A phenylalanine on an early helix of uteroglobin, the mammalian target here, sits amid a broad patch of leucines, isoleucines and methionines. The starting design, a 69-residue minibinder, lays two helices across it. Every structure and outcome below is a computed, presumably sensible guess, not a measurement.

Target: MKPAIAFALVSLALCCSPASAEICSSFLDVVKTLIVGTPSSFETAVDVFSPDADMKVATNGLKKLLDSIPENKKDSIMRLMEKIIKSPQCA

Starting binder: SSDDDDDDDEVKKLKKKLKKFVPKALKDKKPELKKIFDDDDLSDKLMDKLEKFLPKLIEKIVDEVAKRK

Here is the predicted structure of the unmutated complex.
């Protein structure tokens, strides 16, 4: 109906918050490393954010569970995580 | 820096929204996750670990980004 207004709103949303974009990008990056990365690359990616003991326990258990999953199912999980992250809060 | 000040309200609001939204979105996607595994027990275990890990990850990422501002 009003394409010029829609362009302005979309452009404004994409540029409104550099911090929000960095947070969402970093979150997606760590999640991608969880699913497709090695145990060491995932641990390194998480270590950037100074995990506490509870987070390290969750990290280890989660990576072991995901590494036991066949590769074709990992692709499906990646798509699922992308759907979660591409919410209005991060879009 | 004054940690008691809320001069970065946008980042703090995003932190709260993501910490509430992500567990809800995970639960909403549980049927799709179950289709991926064909195993309710495995999907429940993964969901439980993600619900504990993802909010913590969001908190640490937001805190790190806020420190860099």
């Amino acid at each position: 109906m009003k394409p010029a207004i829609a362009f302005a709103l979309v452009s404004l949303a994409l540029c409104c918050s550099p911090a929000s974009a960095e947070i969402c990008s970093s979150f997606l990056d760590v999640v991608k490393t969880l699913i497709v990365g090695t145990p060491s690359s995932f641990e390194t990616a998480v270590d950037v954010f100074s995990p506490d003991a509870d987070m390290k326990v969750a990290t280890n258990g989660l990576k072991k569970l995901l590494d036991s999953i066949p590769e074709n199912k990992k692709d499906s999980i990646m798509r699922l995580m992308e759907k979660i992250i591409k919410s209005p809060q991060c879009a | 820096s004054s940690d008691d000040d809320d001069d970065d309200d946008e980042v703090k609001k995003l932190k709260k929204k993501l910490k509430k939204f992500v567990p809800k979105a995970l639960k909403d996607k549980k049927p799709e996750l179950k289709k991926i595994f064909d195993d309710d027990d495995l999907s429940d275990k993964l969901m439980d670990k993600l619900e504990k890990f993802l909010p913590k990850l969001i908190e640490k990422i937001v805190d790190e980004v806020a420190k860099r501002k």

Mutations are always in the binder, and each trial is compared with the parent, the best design so far.

What does F21E+K56M do to the starting design? The modelled interface improves, and this becomes the parent. Binder Met56 trades lysine's salt bridge to target Asp52 for packing on Asp54, while keeping Met55. Binder Glu21 only grazes target Gln89, where phenylalanine covered it and Ser87. Neither mutation can be credited alone.

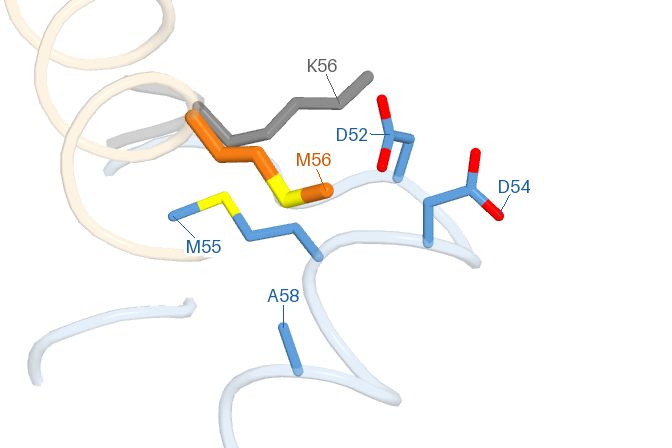
K56M, with the old side chain gray, the new one orange, and target Asp52, Asp54 and Met55 blue. Dashes in these pictures mark polar contacts in a single prediction; the text follows the consensus of the predictions, so the two can differ.

How does K17E+A25I fare? The predicted effect is negative. Binder position 17 still meets target Gln89 and position 25 still meets Ile84, so the contacts leave this unexplained.

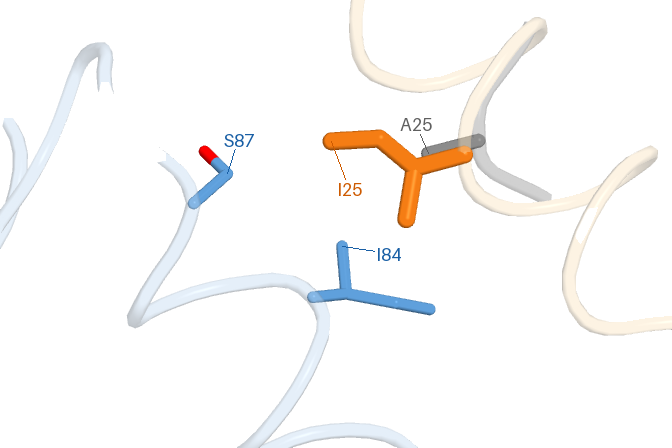
A25I beside target Ile84 and Ser87.

What comes of S2P+L54F+K60R? A predicted gain, and all three are carried forward. Binder Phe54 reaches beyond target Phe27 to Val31 and Met81, plausibly filling hydrophobic space that leucine left empty. Binder Arg60 replaces a salt bridge to target Asp52 with hydrogen bonds to the backbone of Phe49 and Ser50. Position 2 has no lasting contact either way.

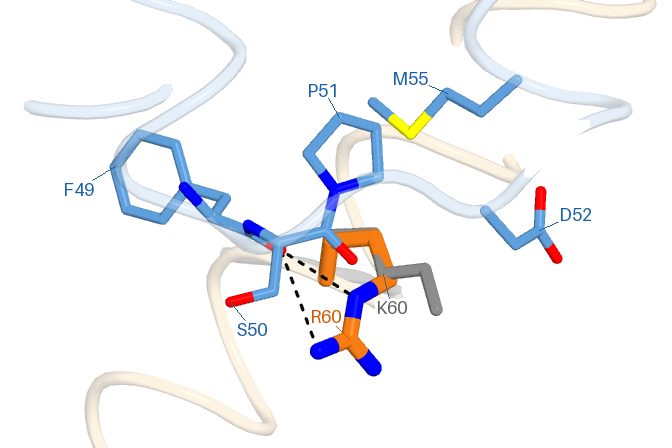
K60R with target Phe49, Ser50, Asp52 and Met55.

And K49Q+L57F+R68H? The modelled interface deteriorates sharply. Binder His68 loses the salt bridge to target Glu22, and Gln49 keeps target Leu62 but drops Gly61 and Leu65. Binder Phe57 leaves target Phe27 for Val46 and Phe49, and its bulk may unsettle the binder's nearby rings at 53 and 54, which each lose a contact.

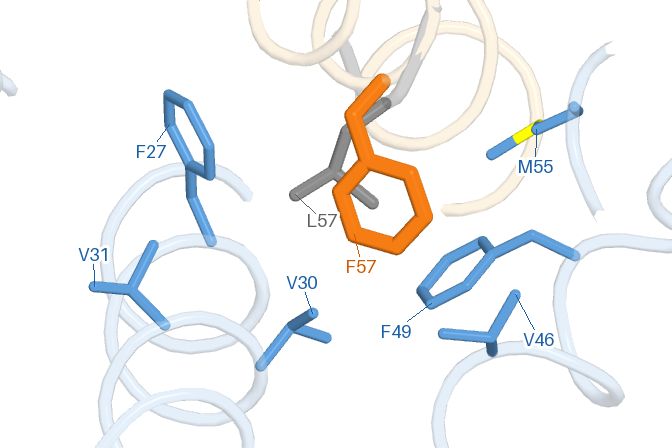
L57F among target Phe27, Val30, Val46, Phe49 and Met55.

What happens with A25K+K29N? The prediction is essentially unchanged, and the parent stays. Binder Lys25 adds contact with target Ser87, and Asn29 adds a hydrogen bond to target Lys83. Such polar contacts compete with water, which may limit their worth.

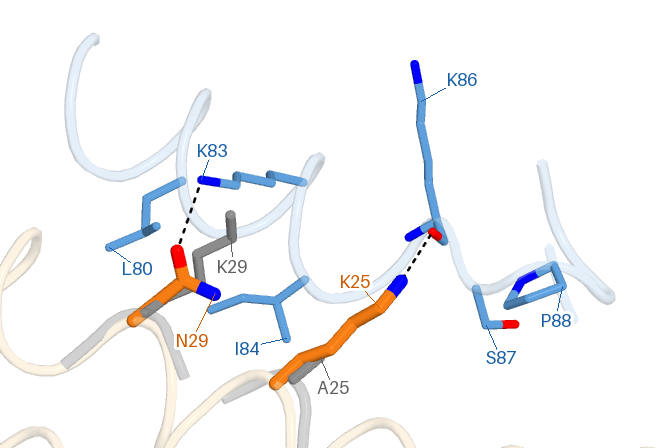
A25K+K29N near target Leu80, Lys83, Ile84 and Ser87.

Where does A25L+I58W lead? To a large predicted loss. Binder Trp58 keeps target Phe27 and adds Ile23 and Cys90, while Leu25 slips from target Ile84 to Ser87. Binder Leu14 and Glu21 lose contacts, suggesting that the bulky indole crowds the first helix.

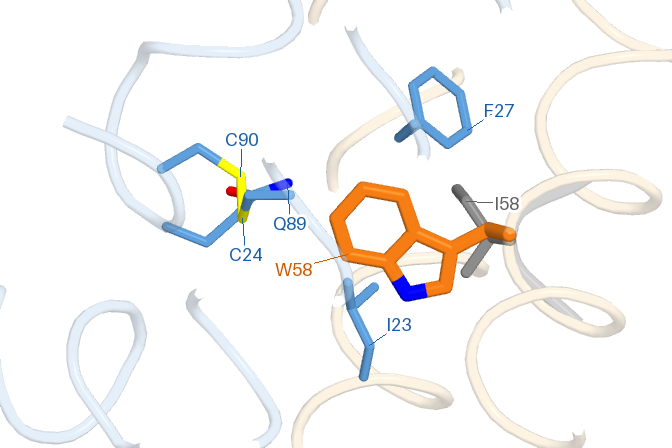
I58W with target Ile23, Phe27 and Cys90.

What about L14K+F37K+L46V+L57Y? The set is computed to be strongly unfavorable, and the binder cannot be placed reliably. In the parent, all four positions touch hydrophobic target residues, including Ile23, Ile69, Leu65 and Phe27 respectively. Burying lysine charges or a tyrosine hydroxyl there is probably costly.

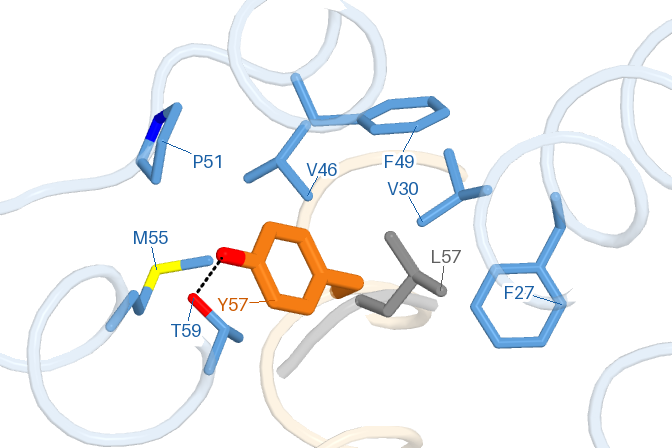
L57Y and target Phe27, Val30, Phe49 and Met55.

How does E21F+F53L+V62P+E64L compare? The modelled interaction gets much weaker, despite wider contacts at 21 and 64. Binder Leu53 no longer reaches target Phe42, and Pro62 lets go of target Ile23. Lacking a backbone amide hydrogen, proline may also disrupt the second helix.

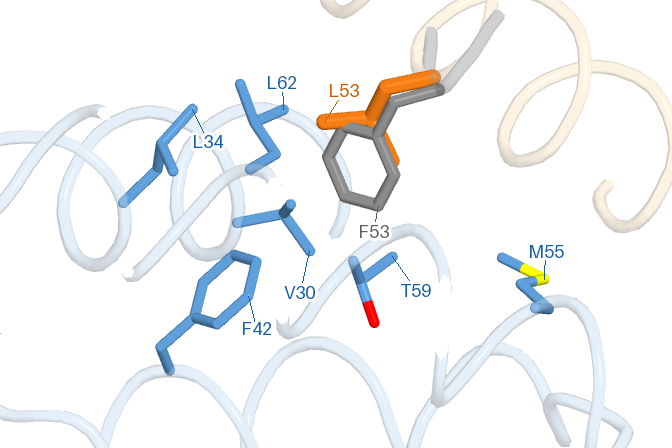
F53L among target Phe42, Met55, Thr59 and Leu62.

What follows from E21L+F54L? A predicted loss. Binder position 21 keeps target Pro88, but Leu54 gives up target Val31 and Met81, retaining only Phe27. This reverses the earlier contact gain and points to the ring's value, though it is not tested alone.

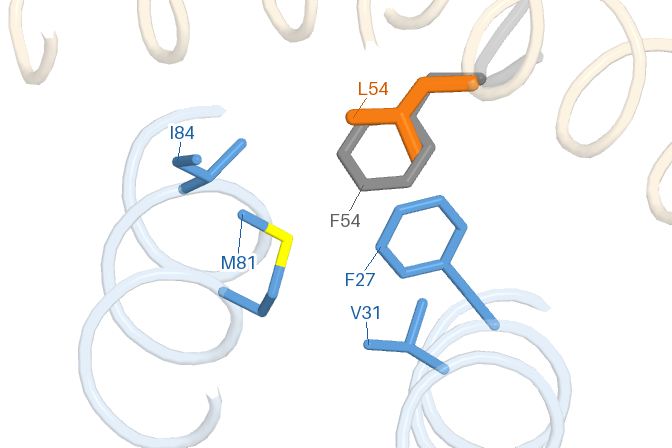
F54L with target Phe27, Val31 and Met81.

What does L18V+L26W+L50F+V62W bring? The predicted effect is strongly negative. The binder shifts: Trp62 leaves target Ile23 for Ser11, Leu14 and Cys15, and binder Val18 leaves target Cys90 for Phe7. Binder Trp26 adds target Met81, while Phe50 keeps leucine's partners. Three larger side chains may be more than the original fit can hold.

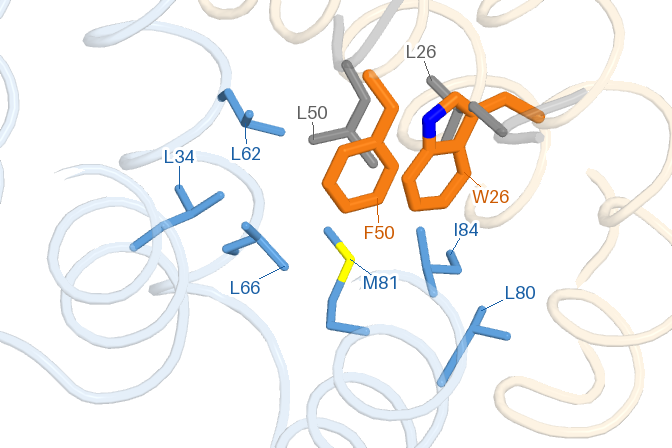
L26W+L50F near target Leu62, Met81 and Ile84.

And L18F+V22A+K49I+F54L? The modelled interface deteriorates badly, leaving no trustworthy arrangement to inspect. In the parent, binder Leu18 touches target Cys90, Lys49 lies along target Leu62 and Leu65, and binder Val22 and Phe54 share target Phe27. Shrinking those last two may hollow out the core.

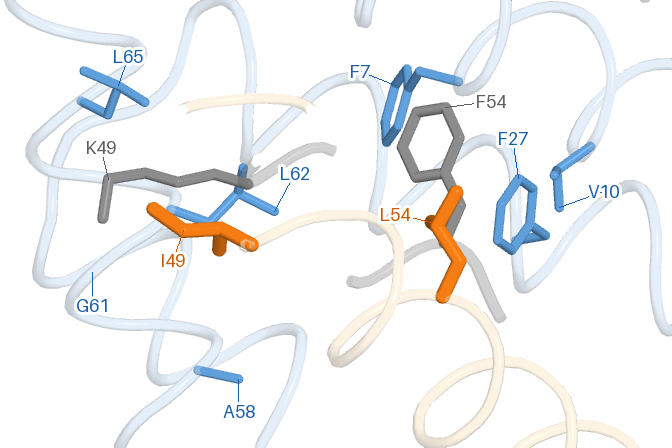
K49I+F54L with target Phe27, Gly61, Leu62 and Leu65.

How does D9K+E10A+R60K+E64Y turn out? It is computed to be neutral and is not kept. Binder Lys60 exchanges arginine's backbone hydrogen bonds for the salt bridge to target Asp52, and Tyr64 covers target Val48 as well as Phe49. Positions 9 and 10 remain peripheral. Either arginine is dispensable or the other mutations compensate.

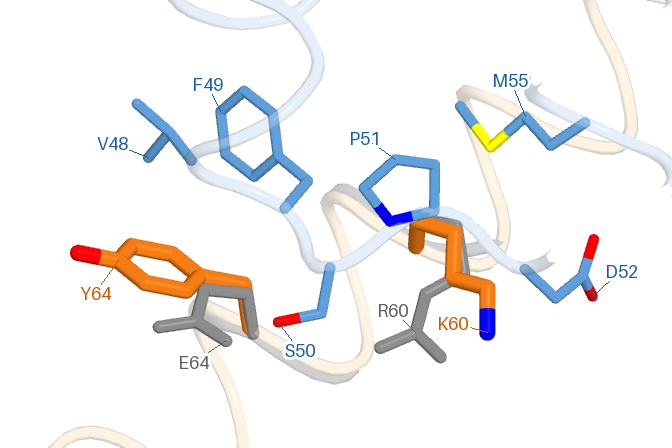
R60K+E64Y beside target Val48, Phe49, Asp52 and Met55.

What is the effect of L18M+L42D? The modelled interaction holds level, so the parent remains. Binder Met18 extends from target Cys90 to Ile23, Phe27 and Gln89, while binder Asp42 loses target Leu65. The two changes may cancel.

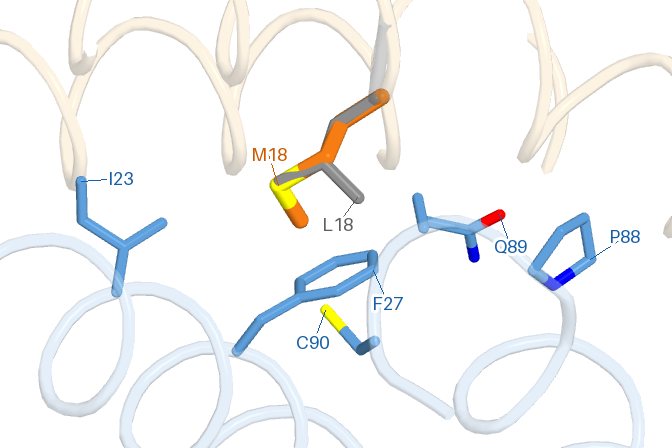
L18M among target Ile23, Phe27, Gln89 and Cys90.

What happens with V11I+V62I? The modelled interaction gets weaker. Binder Ile62 still meets target Ile23, but Ile11 loses valine's faint contacts, and binder Leu14 comes off target Ile23 and Gln89. Even an extra carbon at each position may crowd this end.

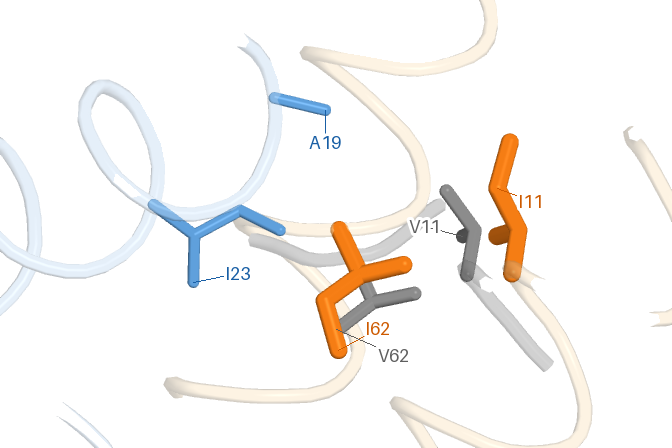
V11I+V62I beside target Ala19 and Ile23.

How does K17Y+K29Y+F54S fare? The predicted loss is large. Binder Ser54 loses target Val31 and Met81, probably leaving a polar group in an underfilled hydrophobic pocket. Binder Tyr17 drops a glancing contact with target Gln89, while Tyr29 adds target Pro3.

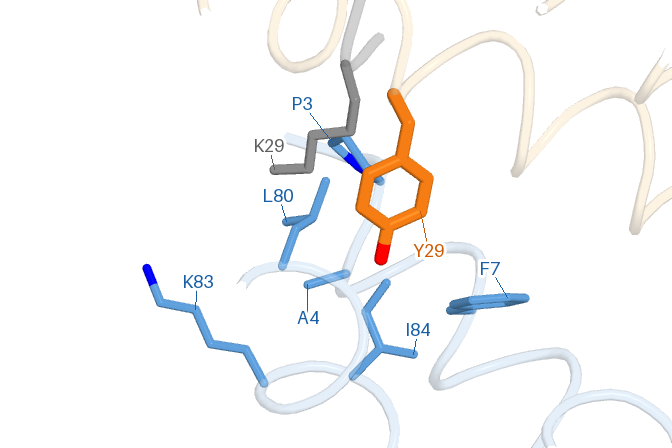
K29Y with target Pro3, Leu80 and Ile84.

What comes of D9A+A25K+K29N+F37L? It is computed to be favorable and becomes the parent. Binder Asn29 again hydrogen bonds to target Lys83, and Lys25 stays on target Ile84. Binder Leu37 keeps target Ile69, loses Ile77, and takes over binder Ile36's backbone hydrogen bond to target Lys73. Since A25K+K29N was neutral and position 9 makes no lasting contact, F37L is a plausible contributor, though alanine could also steady the helix.

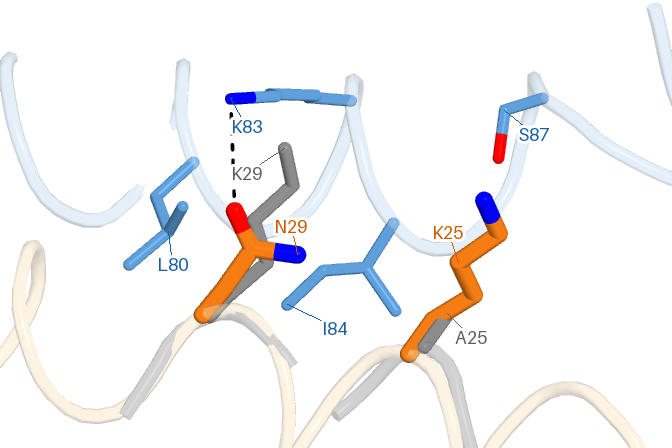
A25K+K29N with target Leu80, Lys83 and Ile84.

What about E10Q+K25W+M56I? The predicted effect is negative. Binder Trp25 spreads onto target Ser87 and Gln89, but binder Asn29 loses its hydrogen bond, perhaps displaced by the ring. Binder Ile56 drops target Asp54, and Gln10 remains marginal.

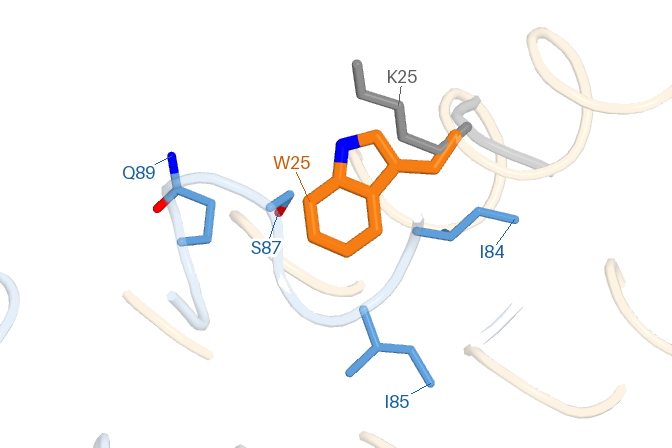
K25W near target Ile84, Ser87 and Gln89.

The best design overall carries S2P+D9A+F21E+A25K+K29N+F37L+L54F+K56M+K60R. It shows a large predicted gain over the start, with a confidently modelled interface.

Final binder: SPDDDDDDAEVKKLKKKLKKEVPKKLKDNKPELKKILDDDDLSDKLMDKLEKFFPMLIERIVDEVAKRK

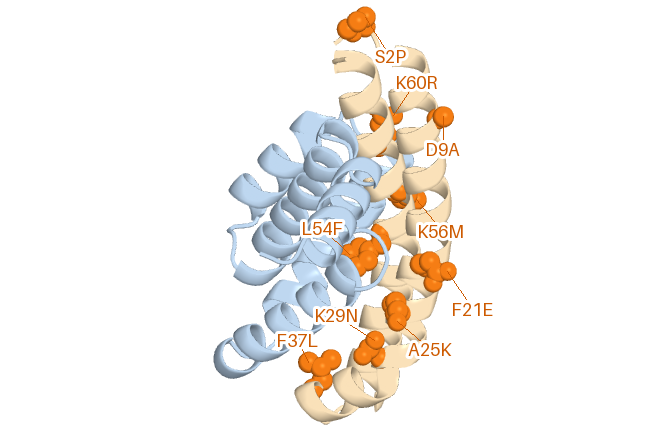
The final complex, with the target pale blue, the binder pale orange and mutated side chains as orange spheres.

So what does this target want from a binder? The predictions favor a closely fitted hydrophobic face, though every trial combines mutations, so individual roles are inferred. On the binder's second helix, they favor phenylalanine at 54 against target Phe27, Val31 and Met81, and at 53 against target Phe42 and Leu62. Aliphatic side chains at 46, 50, 57, 58, 61 and 62 complete that face. On the first helix, they favor moderate hydrophobic residues at 14, 22, 26 and 37, facing target Ile23, Phe27, Ile84 and Ile69 respectively. Polar partners suit the rim: binder Asn29 for target Lys83, arginine or lysine at 60 near target Ser50 and Asp52, and binder Arg68 for target Glu22.

The predictions disfavor combinations that shrink the rings at 53 or 54, put aromatic bulk at 57, 58 or 62, place lysine at 14 or 37, or introduce proline into the second helix.